# Designing a nanobody against a YlxR family protein

The target is a YlxR family protein from Schaalia canis.

Target sequence: MKNPSTSLAEQGEGEGDAEGHPRVAPQRTCAGCGGKASRNTLIRVVANADLHLVVDSQRALPGRGAWVHPAPECVAGAQQRRALPRLLKLPGAAPVPSEEFWRELALAALSEAPTASTHE

Starting nanobody, numbered sequentially along the chain: QVQLAESGGGLVQPGGSLRLSCSASGGNSDFGLMGWYRQAPGKQRELVASILNVGVTITNYADSVKGRFTISRDNVEKRVYLEMNNLKPEDTAVYYCNAVEGFKNYWGQGTQVTVSS

Structure prediction before any mutation:
């Protein structure tokens, strides 16, 4: 078969998530704690064209990614270290990450704690 | 060097209220994550409530305390509070303040809360 649609092939393949066998998923370093984990267990963050950070919940957005454990301490660590702009290689003039971005990231991290309630 | 100082524990009857306070000093000025844990005799230390401040404030509670406990913080004075209402005997434990700086957790020495008739 000569090249299935190039745009479709470039969207990524969903890397074997259906059966819980993501054995080939690459390792990534958490921006918060510096620990390594399979990318399938981490939250992906990218910069959009205007250099604003967004949470890439579908792991489908283009560009360089940074990764954070779904844990509130790793979200706090990533902010405190200012790690996300550095790992994404953003220029010094890039906007600071917005309050909306931090809220989205924090809420994504808390969704991994099914026994805890979130108020606020 | 981060130092945590807790206060506000004590003996209270069921249905009563207490307010715990914790001050943090030392270290850098940013504790993005602070919280309260507790440990009853014979049980593992468990999260009670946490408060994450990363430009917005997000709170998280253990199911056993939701609706009864409220965590809050004063970012200027580096204090965190736990308002505990409608206390029950099962809330009896040593309560520990927690703060996270960098990748390191800091703990207070704990304050006893005893809920008993």
């Amino acid at each position: 078969m000569k090249n299935p649609s190039t745009s479709l092939a470039e969207q990524g393949e969903g890397e074997g998530d259906a059966e819980g066998h993501p054995r080939v998923a690459p390792q990534r370093t958490c921006a918060g704690c510096g620990g390594k984990a399979s990318r399938n267990t981490l939250i992906r963050v990218v910069a959009n064209a205007d250099l604003h950070l967004v949470v890439d919940s579908q792991r489908a957005l283009p560009g360089r990614g940074a990764w954070v454990h779904p844990a509130p301490e790793c979200v706090a660590g990533a902010q405190q270290r200012r790690a996300l702009p550095r790992l994404l290689k953003l220029p010094g003039a890039a906007p600071v990450p917005s309050e909306e971005f931090w809220r989205e990231l924090a809420l994504a991290a808390l969704s991994e704690a099914p026994t805890a309630s979130t108020h606020e | 060097q981060v130092q945590l100082a807790e206060s506000g524990g004590g003996l209270v009857q069921p249905g009563g209220s207490l307010r715990l306070s914790c001050s943090a000093s030392g270290g850098n000025s940013d504790f993005g994550l602070m919280g309260w844990y507790r440990q009853a005799p014979g049980k593992q230390r468990e999260l009670v409530a946490s408060i994450l401040n990363v430009g917005v404030t997000i709170t998280n509670y253990a199911d056993s305390v939701k609706g009864r406990f409220t965590i809050s913080r004063d970012n200027v004075e580096k204090r965190v509070y736990l308002e505990m209402n409608n206390l029950k005997p099962e809330d009896t434990a040593v309560y520990y303040c927690n703060a996270v700086e960098g990748f390191k957790n800091y703990w207070g020495q704990g304050t006893q809360v005893t809920v008993s008739s």

All structures here are computer models, and all effects on binding are predicted from them rather than measured.

1. Problem: What does Val54→Leu, in the nanobody's CDR2, do to the starting design, which serves as the first reference? Solution: The variant is predicted to bind worse. Val54 sits against target Val75, Gln79 and Trp102, and with leucine the model finds no reliable pose. Both side chains are hydrophobic, so the trouble may be leucine's extra length or different branching.

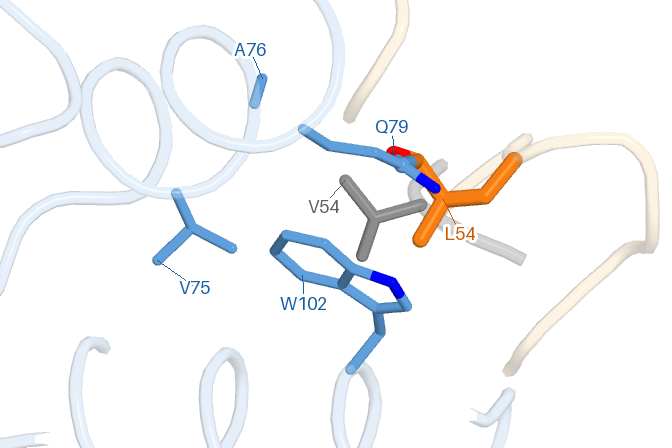
Val54→Leu beside target Val75, Ala76, Gln79 and Trp102, with the old side chain gray, the new one orange and target residues blue. Only one of the repeated predictions is pictured each time, with dashes for its possible hydrogen bonds; the text goes by what most predictions agree on, which may be fewer bonds.

2. Problem: How does Leu52→Arg, also in CDR2, compare with the reference? Solution: It is expected to hurt binding. Leu52 touches Pro72 and Ala76 on a target helix, whereas the arginine variant cannot be placed with confidence. These nonpolar neighbors probably offer little compensation for burying a charge.

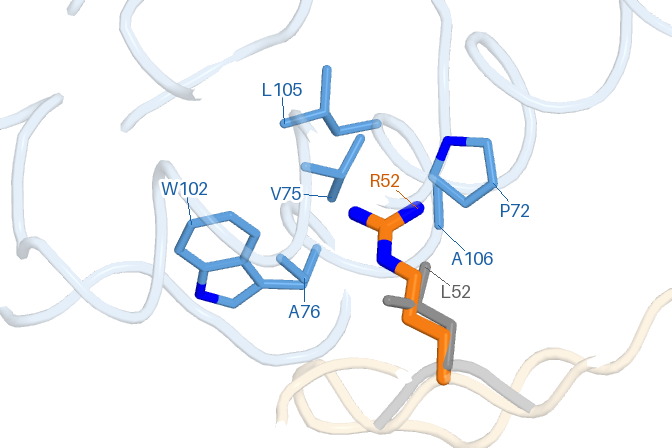
Leu52→Arg laid onto the earlier pose, near target Pro72, Val75, Ala76 and Trp102.

3. Problem: What follows from Val100→Ala in CDR3? Solution: The mutation is computed to be unfavorable. Val100 rests against target Glu73, and the alanine variant has no dependable pose. Removing two methyl groups plausibly leaves the side chain too short to pack there.

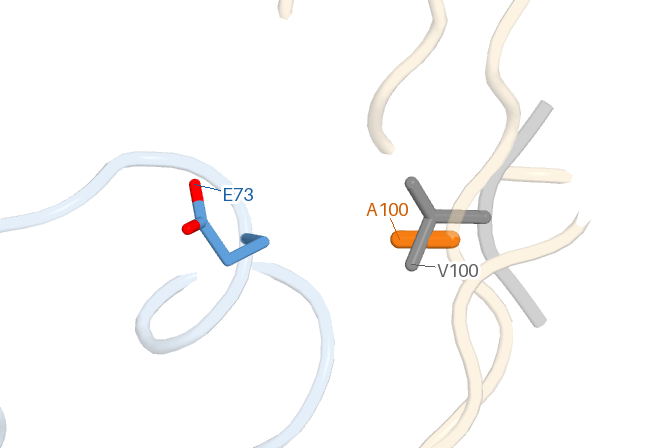
Val100→Ala next to target Glu73.

4. Problem: How does the design fare with Val56→Arg in CDR2? Solution: By the model, it is less likely to bind. Val56 lies against target Glu99 and Arg103, and no convincing complex emerges with arginine. Although arginine could in principle pair with the glutamate, it also brings a long, positive side chain close to the target's own arginine.

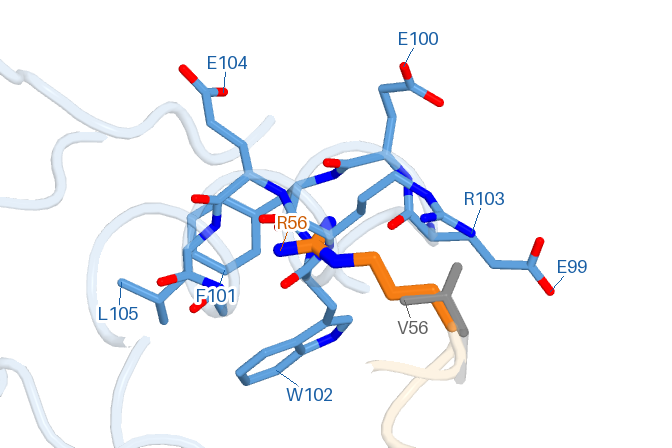
Val56→Arg laid onto the earlier pose, near target Glu99, Trp102 and Arg103.

5. Problem: What is the effect of Gly55→Lys/Glu101→Leu, in CDR2 and CDR3? Solution: Predicted binding is about the same, and the reference stays. Gly55 only grazes target Gln79 and Glu99, while lysine leans on target Trp102. Glu101 brushes target Gln80, while leucine makes no lasting contact. Either both mutations matter little or their effects cancel.

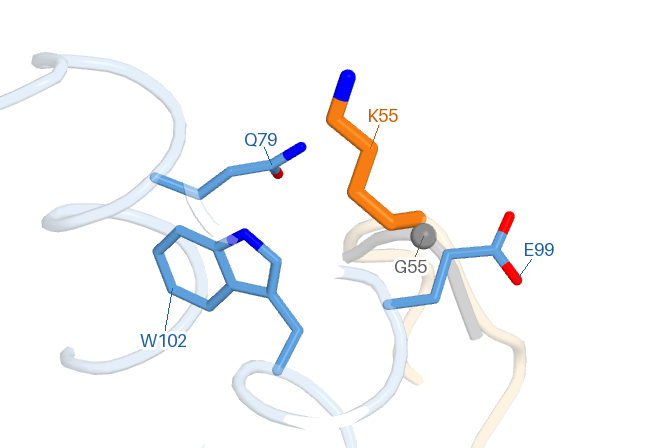
Gly55→Lys with target Gln79, Glu99 and Trp102.

6. Problem: What does Val100→Phe do in CDR3? Solution: It is predicted to improve binding, and the variant becomes the reference. Both side chains pack against target Glu73, so no new partner explains the gain. The broad ring may cover the glutamate's carbon chain more fully, which would also fit the loss with alanine.

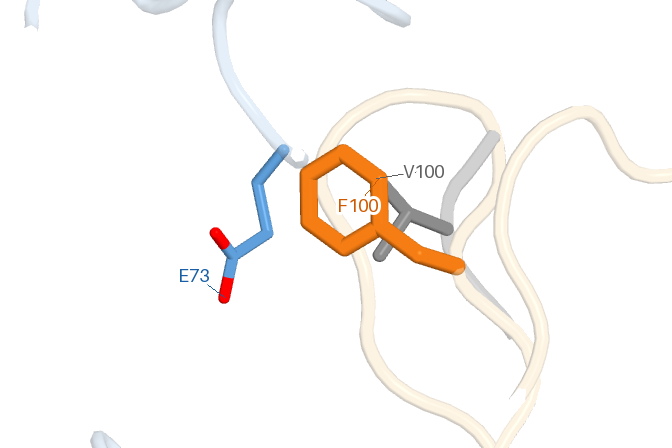
Val100→Phe next to target Glu73.

7. Problem: With Phe100 in the binder, how does Val54→Asn fare? Solution: This variant is predicted to bind far worse. Valine nestles among target Val75, Ala76, Gln79 and Trp102, but asparagine yields no trustworthy pose. An amide is costly to bury without hydrogen-bond partners. Taken with the leucine result, this suggests a site that needs both compactness and nonpolar character.

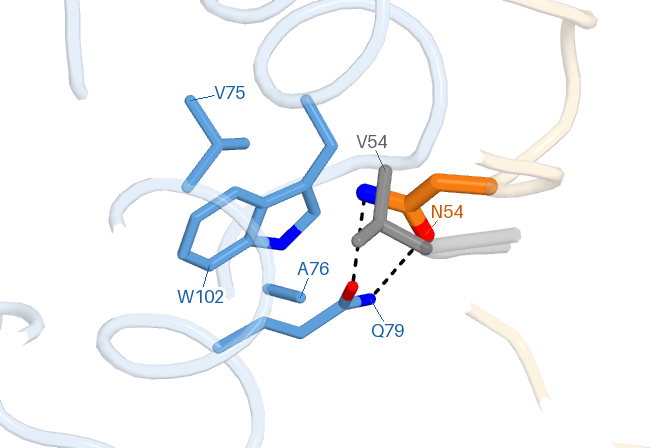
Val54→Asn among target Val75, Ala76, Gln79 and Trp102.

8. Problem: What happens with Val56→Thr in CDR2? Solution: Computed binding is essentially unchanged, and valine is retained. Threonine keeps valine's contacts with target Glu99 and Arg103, adds one with target Trp102 and hydrogen-bonds to that arginine. Its similar shape probably preserves the fit, while the new bond may only repay the cost of taking a hydroxyl out of water.

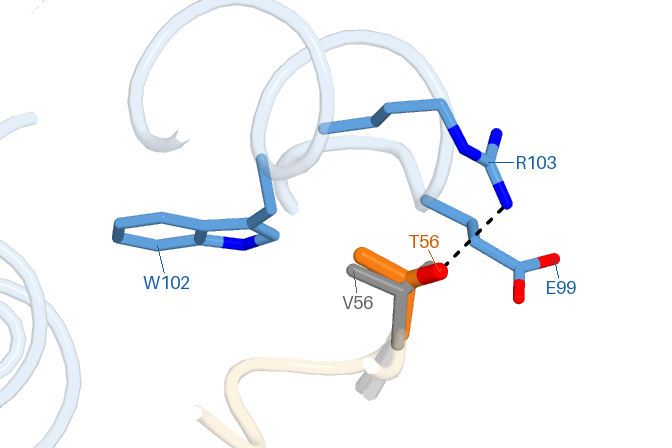
Val56→Thr with target Glu99, Trp102 and Arg103.

9. Problem: How does Ile58→Tyr in CDR2 compare with the reference? Solution: It is predicted to impair binding. Isoleucine contacts target Arg103 and Ala106, whereas tyrosine meets target Leu107 and Leu110 in a shifted pose. The backbone of binder Gly102 gains a hydrogen bond to target Gln80, but framework Asn60 loses its contact with target Leu110. The ring seems to fit only by displacing the binder.

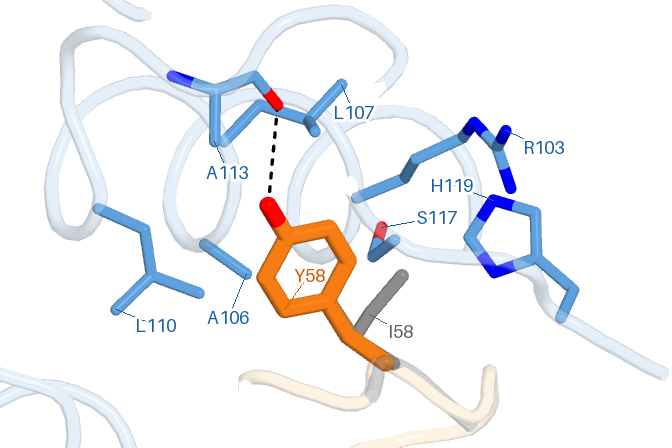
Ile58→Tyr near target Arg103, Ala106, Leu107 and Leu110.

10. Problem: What comes of Leu33→Arg/Phe100→Tyr, in CDR1 and CDR3? Solution: The pair is computed to be strongly unfavorable. In the reference, Leu33 covers target Pro72 and Glu73, and Phe100 meets the same glutamate. The variant has no reliable pose. Both mutations add polarity where close packing may matter, but their effects cannot be separated.

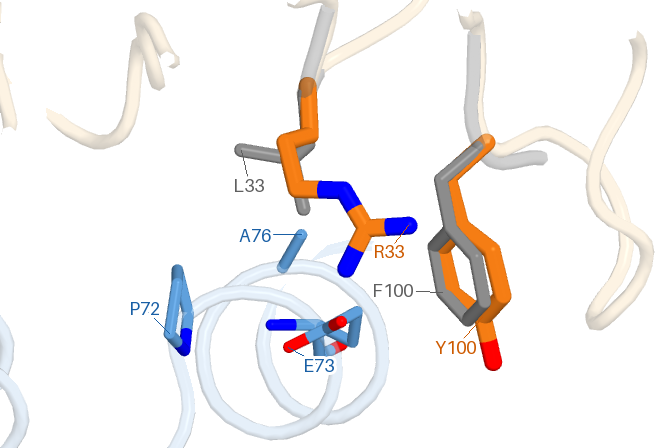
Leu33→Arg/Phe100→Tyr laid onto the earlier pose, beside target Pro72, Glu73 and Ala76.

11. Problem: What does Val56→Glu do in CDR2? Solution: Binding becomes far less likely, by the model. Valine's packing against target Glu99 and Arg103 gives way to an uncertain placement. Repulsion from the target glutamate may contribute. Since arginine also fares poorly and threonine is tolerated, the broader inference is that this position suits a short, uncharged side chain.

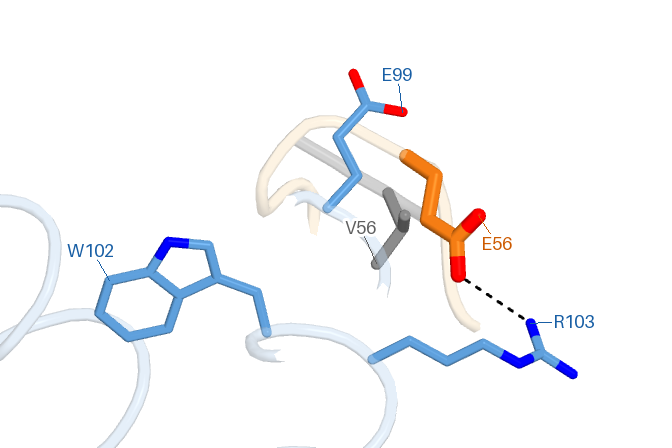
Val56→Glu with target Glu99, Trp102 and Arg103.

12. Problem: What is the effect of Asn53→Glu/Gly102→Asp, in CDR2 and CDR3? Solution: The variant is predicted to bind better, and both mutations join Phe100 in the reference. Binder position 53 has no stable target contact before or after. Gly102 has none in the previous reference either, but aspartate forms a salt bridge with target Arg81. That charge pair is a plausible explanation, though neither mutation is tested alone.

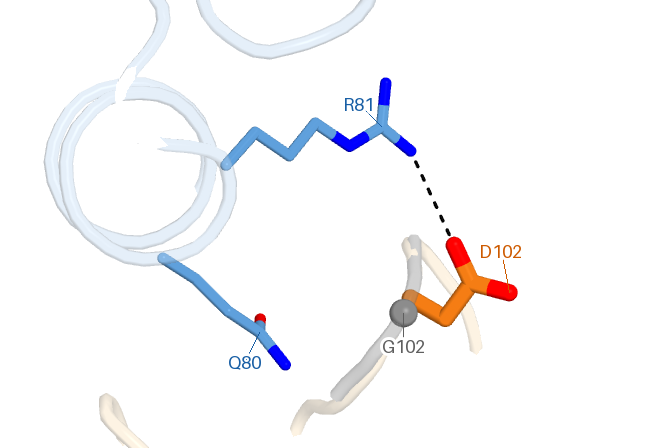
Gly102→Asp beside target Gln80 and Arg81.

13. Problem: How does Leu52→Arg fare in this updated reference? Solution: Again it is expected to hurt binding. Leucine here touches target Ala76. Arginine instead contacts target Cys33, His69, Glu73 and Cys74, forming a salt bridge with the glutamate, but the binder adopts a different pose. The new charge pair apparently does not make up for leaving the earlier arrangement.

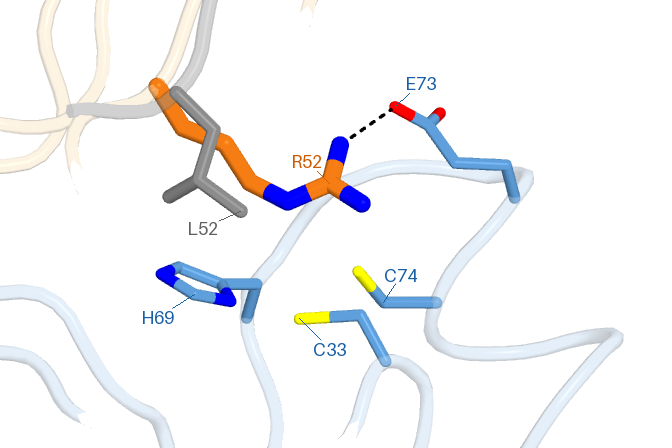
Leu52→Arg with the old binder laid onto the new pose, near target Cys33, His69, Glu73 and Cys74.

14. Problem: What follows from Leu33→Val in CDR1? Solution: A large loss of binding is predicted. Leucine spans target Pro72 and Glu73, and with valine the model settles on no clear pose. Valine is still hydrophobic but is shorter and branches closer to the backbone, so reach and shape probably matter here.

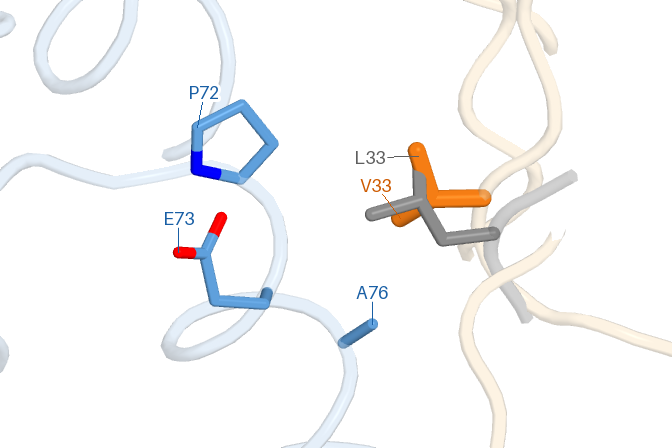
Leu33→Val beside target Pro72, Glu73 and Ala76.

15. Problem: What happens with Gly32→Pro in CDR1? Solution: The variant is predicted to bind far better and becomes the reference. Glycine scarcely reaches target Ala76, whereas proline packs against both Ala76 and Gln80. Elsewhere, binder Val54 gains a backbone hydrogen bond to target Gln79, and binder Phe103 gains contacts with target Glu73 and Cys74, although binder Leu52 loses touch with target Ala76. Proline adds nonpolar surface and may also hold the loop in a suitable shape.

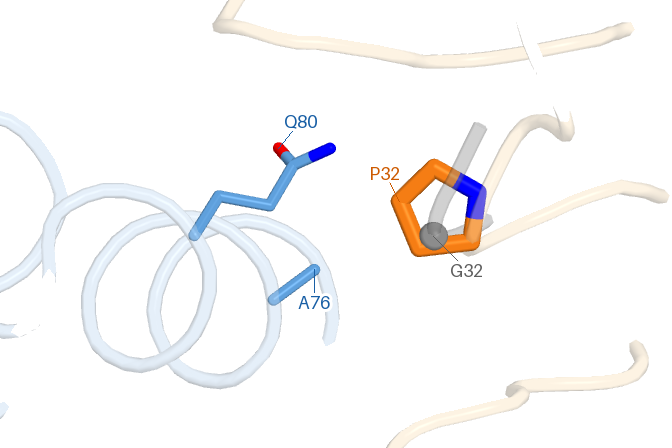
Gly32→Pro beside target Ala76 and Gln80.

16. Problem: How does Asn105→Tyr in CDR3 compare with the reference? Solution: It is computed to be roughly neutral and is not carried forward. Asparagine makes only glancing contact with target His119. Tyrosine packs against target Glu73 and hydrogen-bonds to it, while the backbone bond from binder Val54 to target Gln79 disappears. The gain and loss may offset each other.

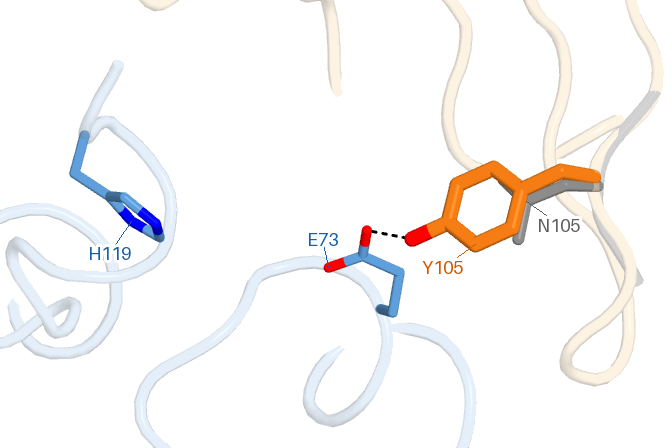
Asn105→Tyr with target Glu73 and His119.

17. Problem: What does Phe100→Leu/Glu101→Gln do in CDR3? Solution: Together they are predicted to impair binding severely. Leucine still touches target Glu73, while glutamine lacks Glu101's faint contact with target Gln80. Farther away, the binder loses Pro32's packing against target Gln80, Ile58's against target Leu107 and Asp102's salt bridge to target Arg81. The interface appears to loosen broadly, though neither mutation can be singled out.

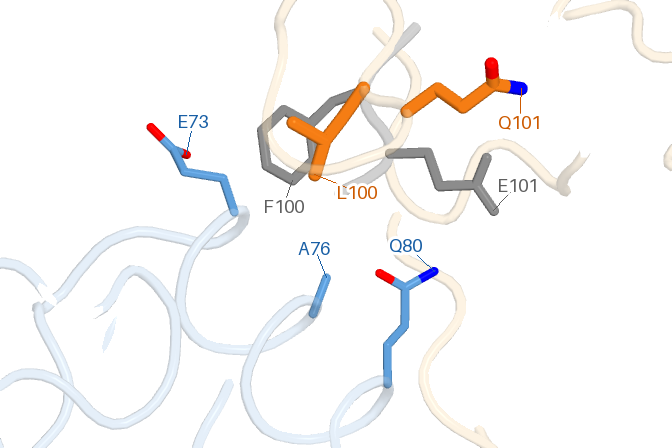
Phe100→Leu/Glu101→Gln near target Glu73, Ala76 and Gln80.

18. Problem: What is the effect of Phe100→Lys in CDR3? Solution: It is expected to hurt binding greatly. Phenylalanine lies against target Glu73, but lysine hardly meets it despite the opposite charge. As with the other variants at this position, broad packing surface seems to be what counts, and a flexible, charged chain supplies it poorly.

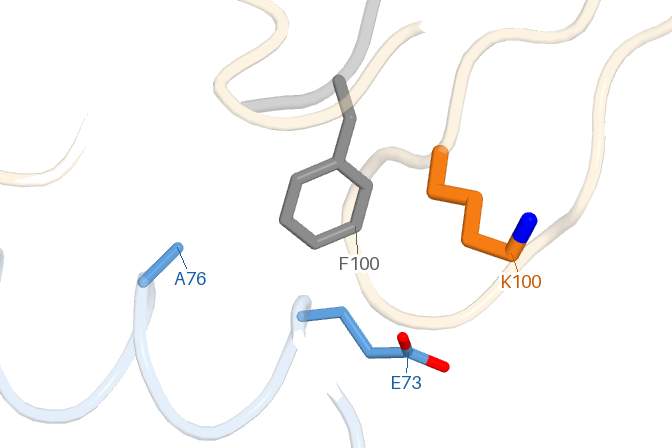
Phe100→Lys beside target Glu73 and Ala76.

19. Problem: How does the design fare with Leu52→Trp in CDR2? Solution: The model makes it far less likely to bind. Leucine now rests on target Pro72, and the tryptophan variant has no credible pose. The double ring is probably too bulky. Arginine is also larger than leucine, so limited room could explain both results.

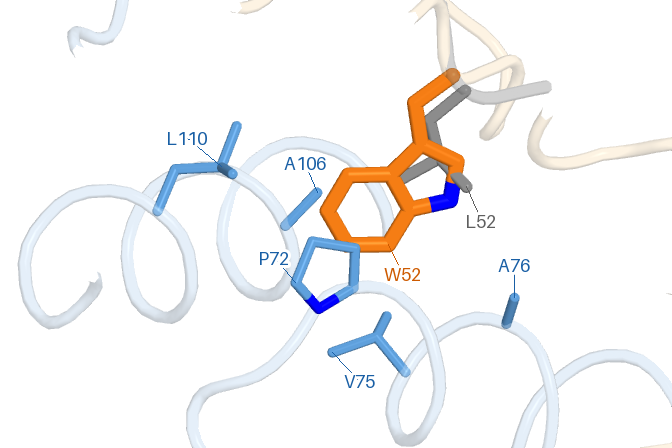
Leu52→Trp near target Pro72, Val75, Ala76, Ala106 and Leu110.

The best design overall is variant 15, which carries Gly32→Pro/Asn53→Glu/Val100→Phe/Gly102→Asp. It is predicted to bind far better than the starting nanobody, and its interface is modelled with confidence.

Final sequence: QVQLAESGGGLVQPGGSLRLSCSASGGNSDFPLMGWYRQAPGKQRELVASILEVGVTITNYADSVKGRFTISRDNVEKRVYLEMNNLKPEDTAVYYCNAFEDFKNYWGQGTQVTVSS

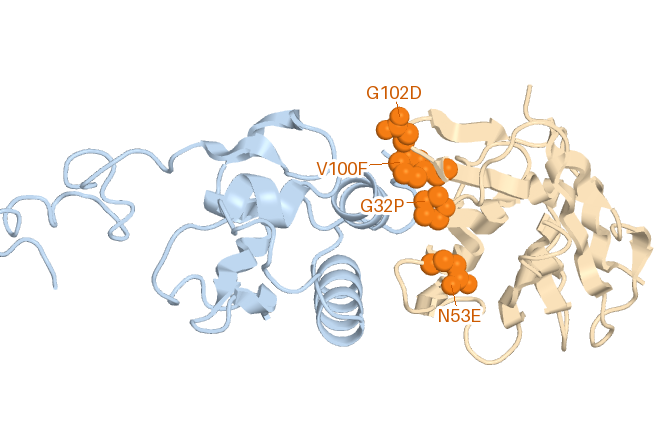
The whole final complex, with the target pale blue, the binder pale orange and side chains that differ from the start as orange spheres.

The predictions favor a binder that covers the target's helical stretch from Pro72 to Arg81 with closely fitted nonpolar side chains. In CDR1, that means proline at 32 against target Ala76 and Gln80, and leucine at 33 against target Pro72 and Glu73. In CDR3, it means phenylalanine at 100 against target Glu73. Binder Asp102 adds a salt bridge to target Arg81, though its predicted benefit is seen only together with Glu53. Binder Phe103, which is never varied, contacts target Gly32, Cys33, Glu73, Cys74, Gly77 and Arg81.

In CDR2, the predictions favor modest, branched side chains: leucine at 52 on target Pro72, valine at 54 among target Ala76, Gln79 and Trp102, valine or threonine at 56 beside target Glu99, Trp102 and Arg103, and isoleucine at 58 along target Arg103, Ala106 and Leu107.

The models disfavor extra bulk at binder positions 52, 54 and 58, smaller side chains at 33 and 100, a polar amide at 54, and charges at 52, 56 and 100, even when an opposite charge lies nearby. An added hydrogen bond or salt bridge does not by itself improve predicted binding, especially when the surrounding fit is disturbed.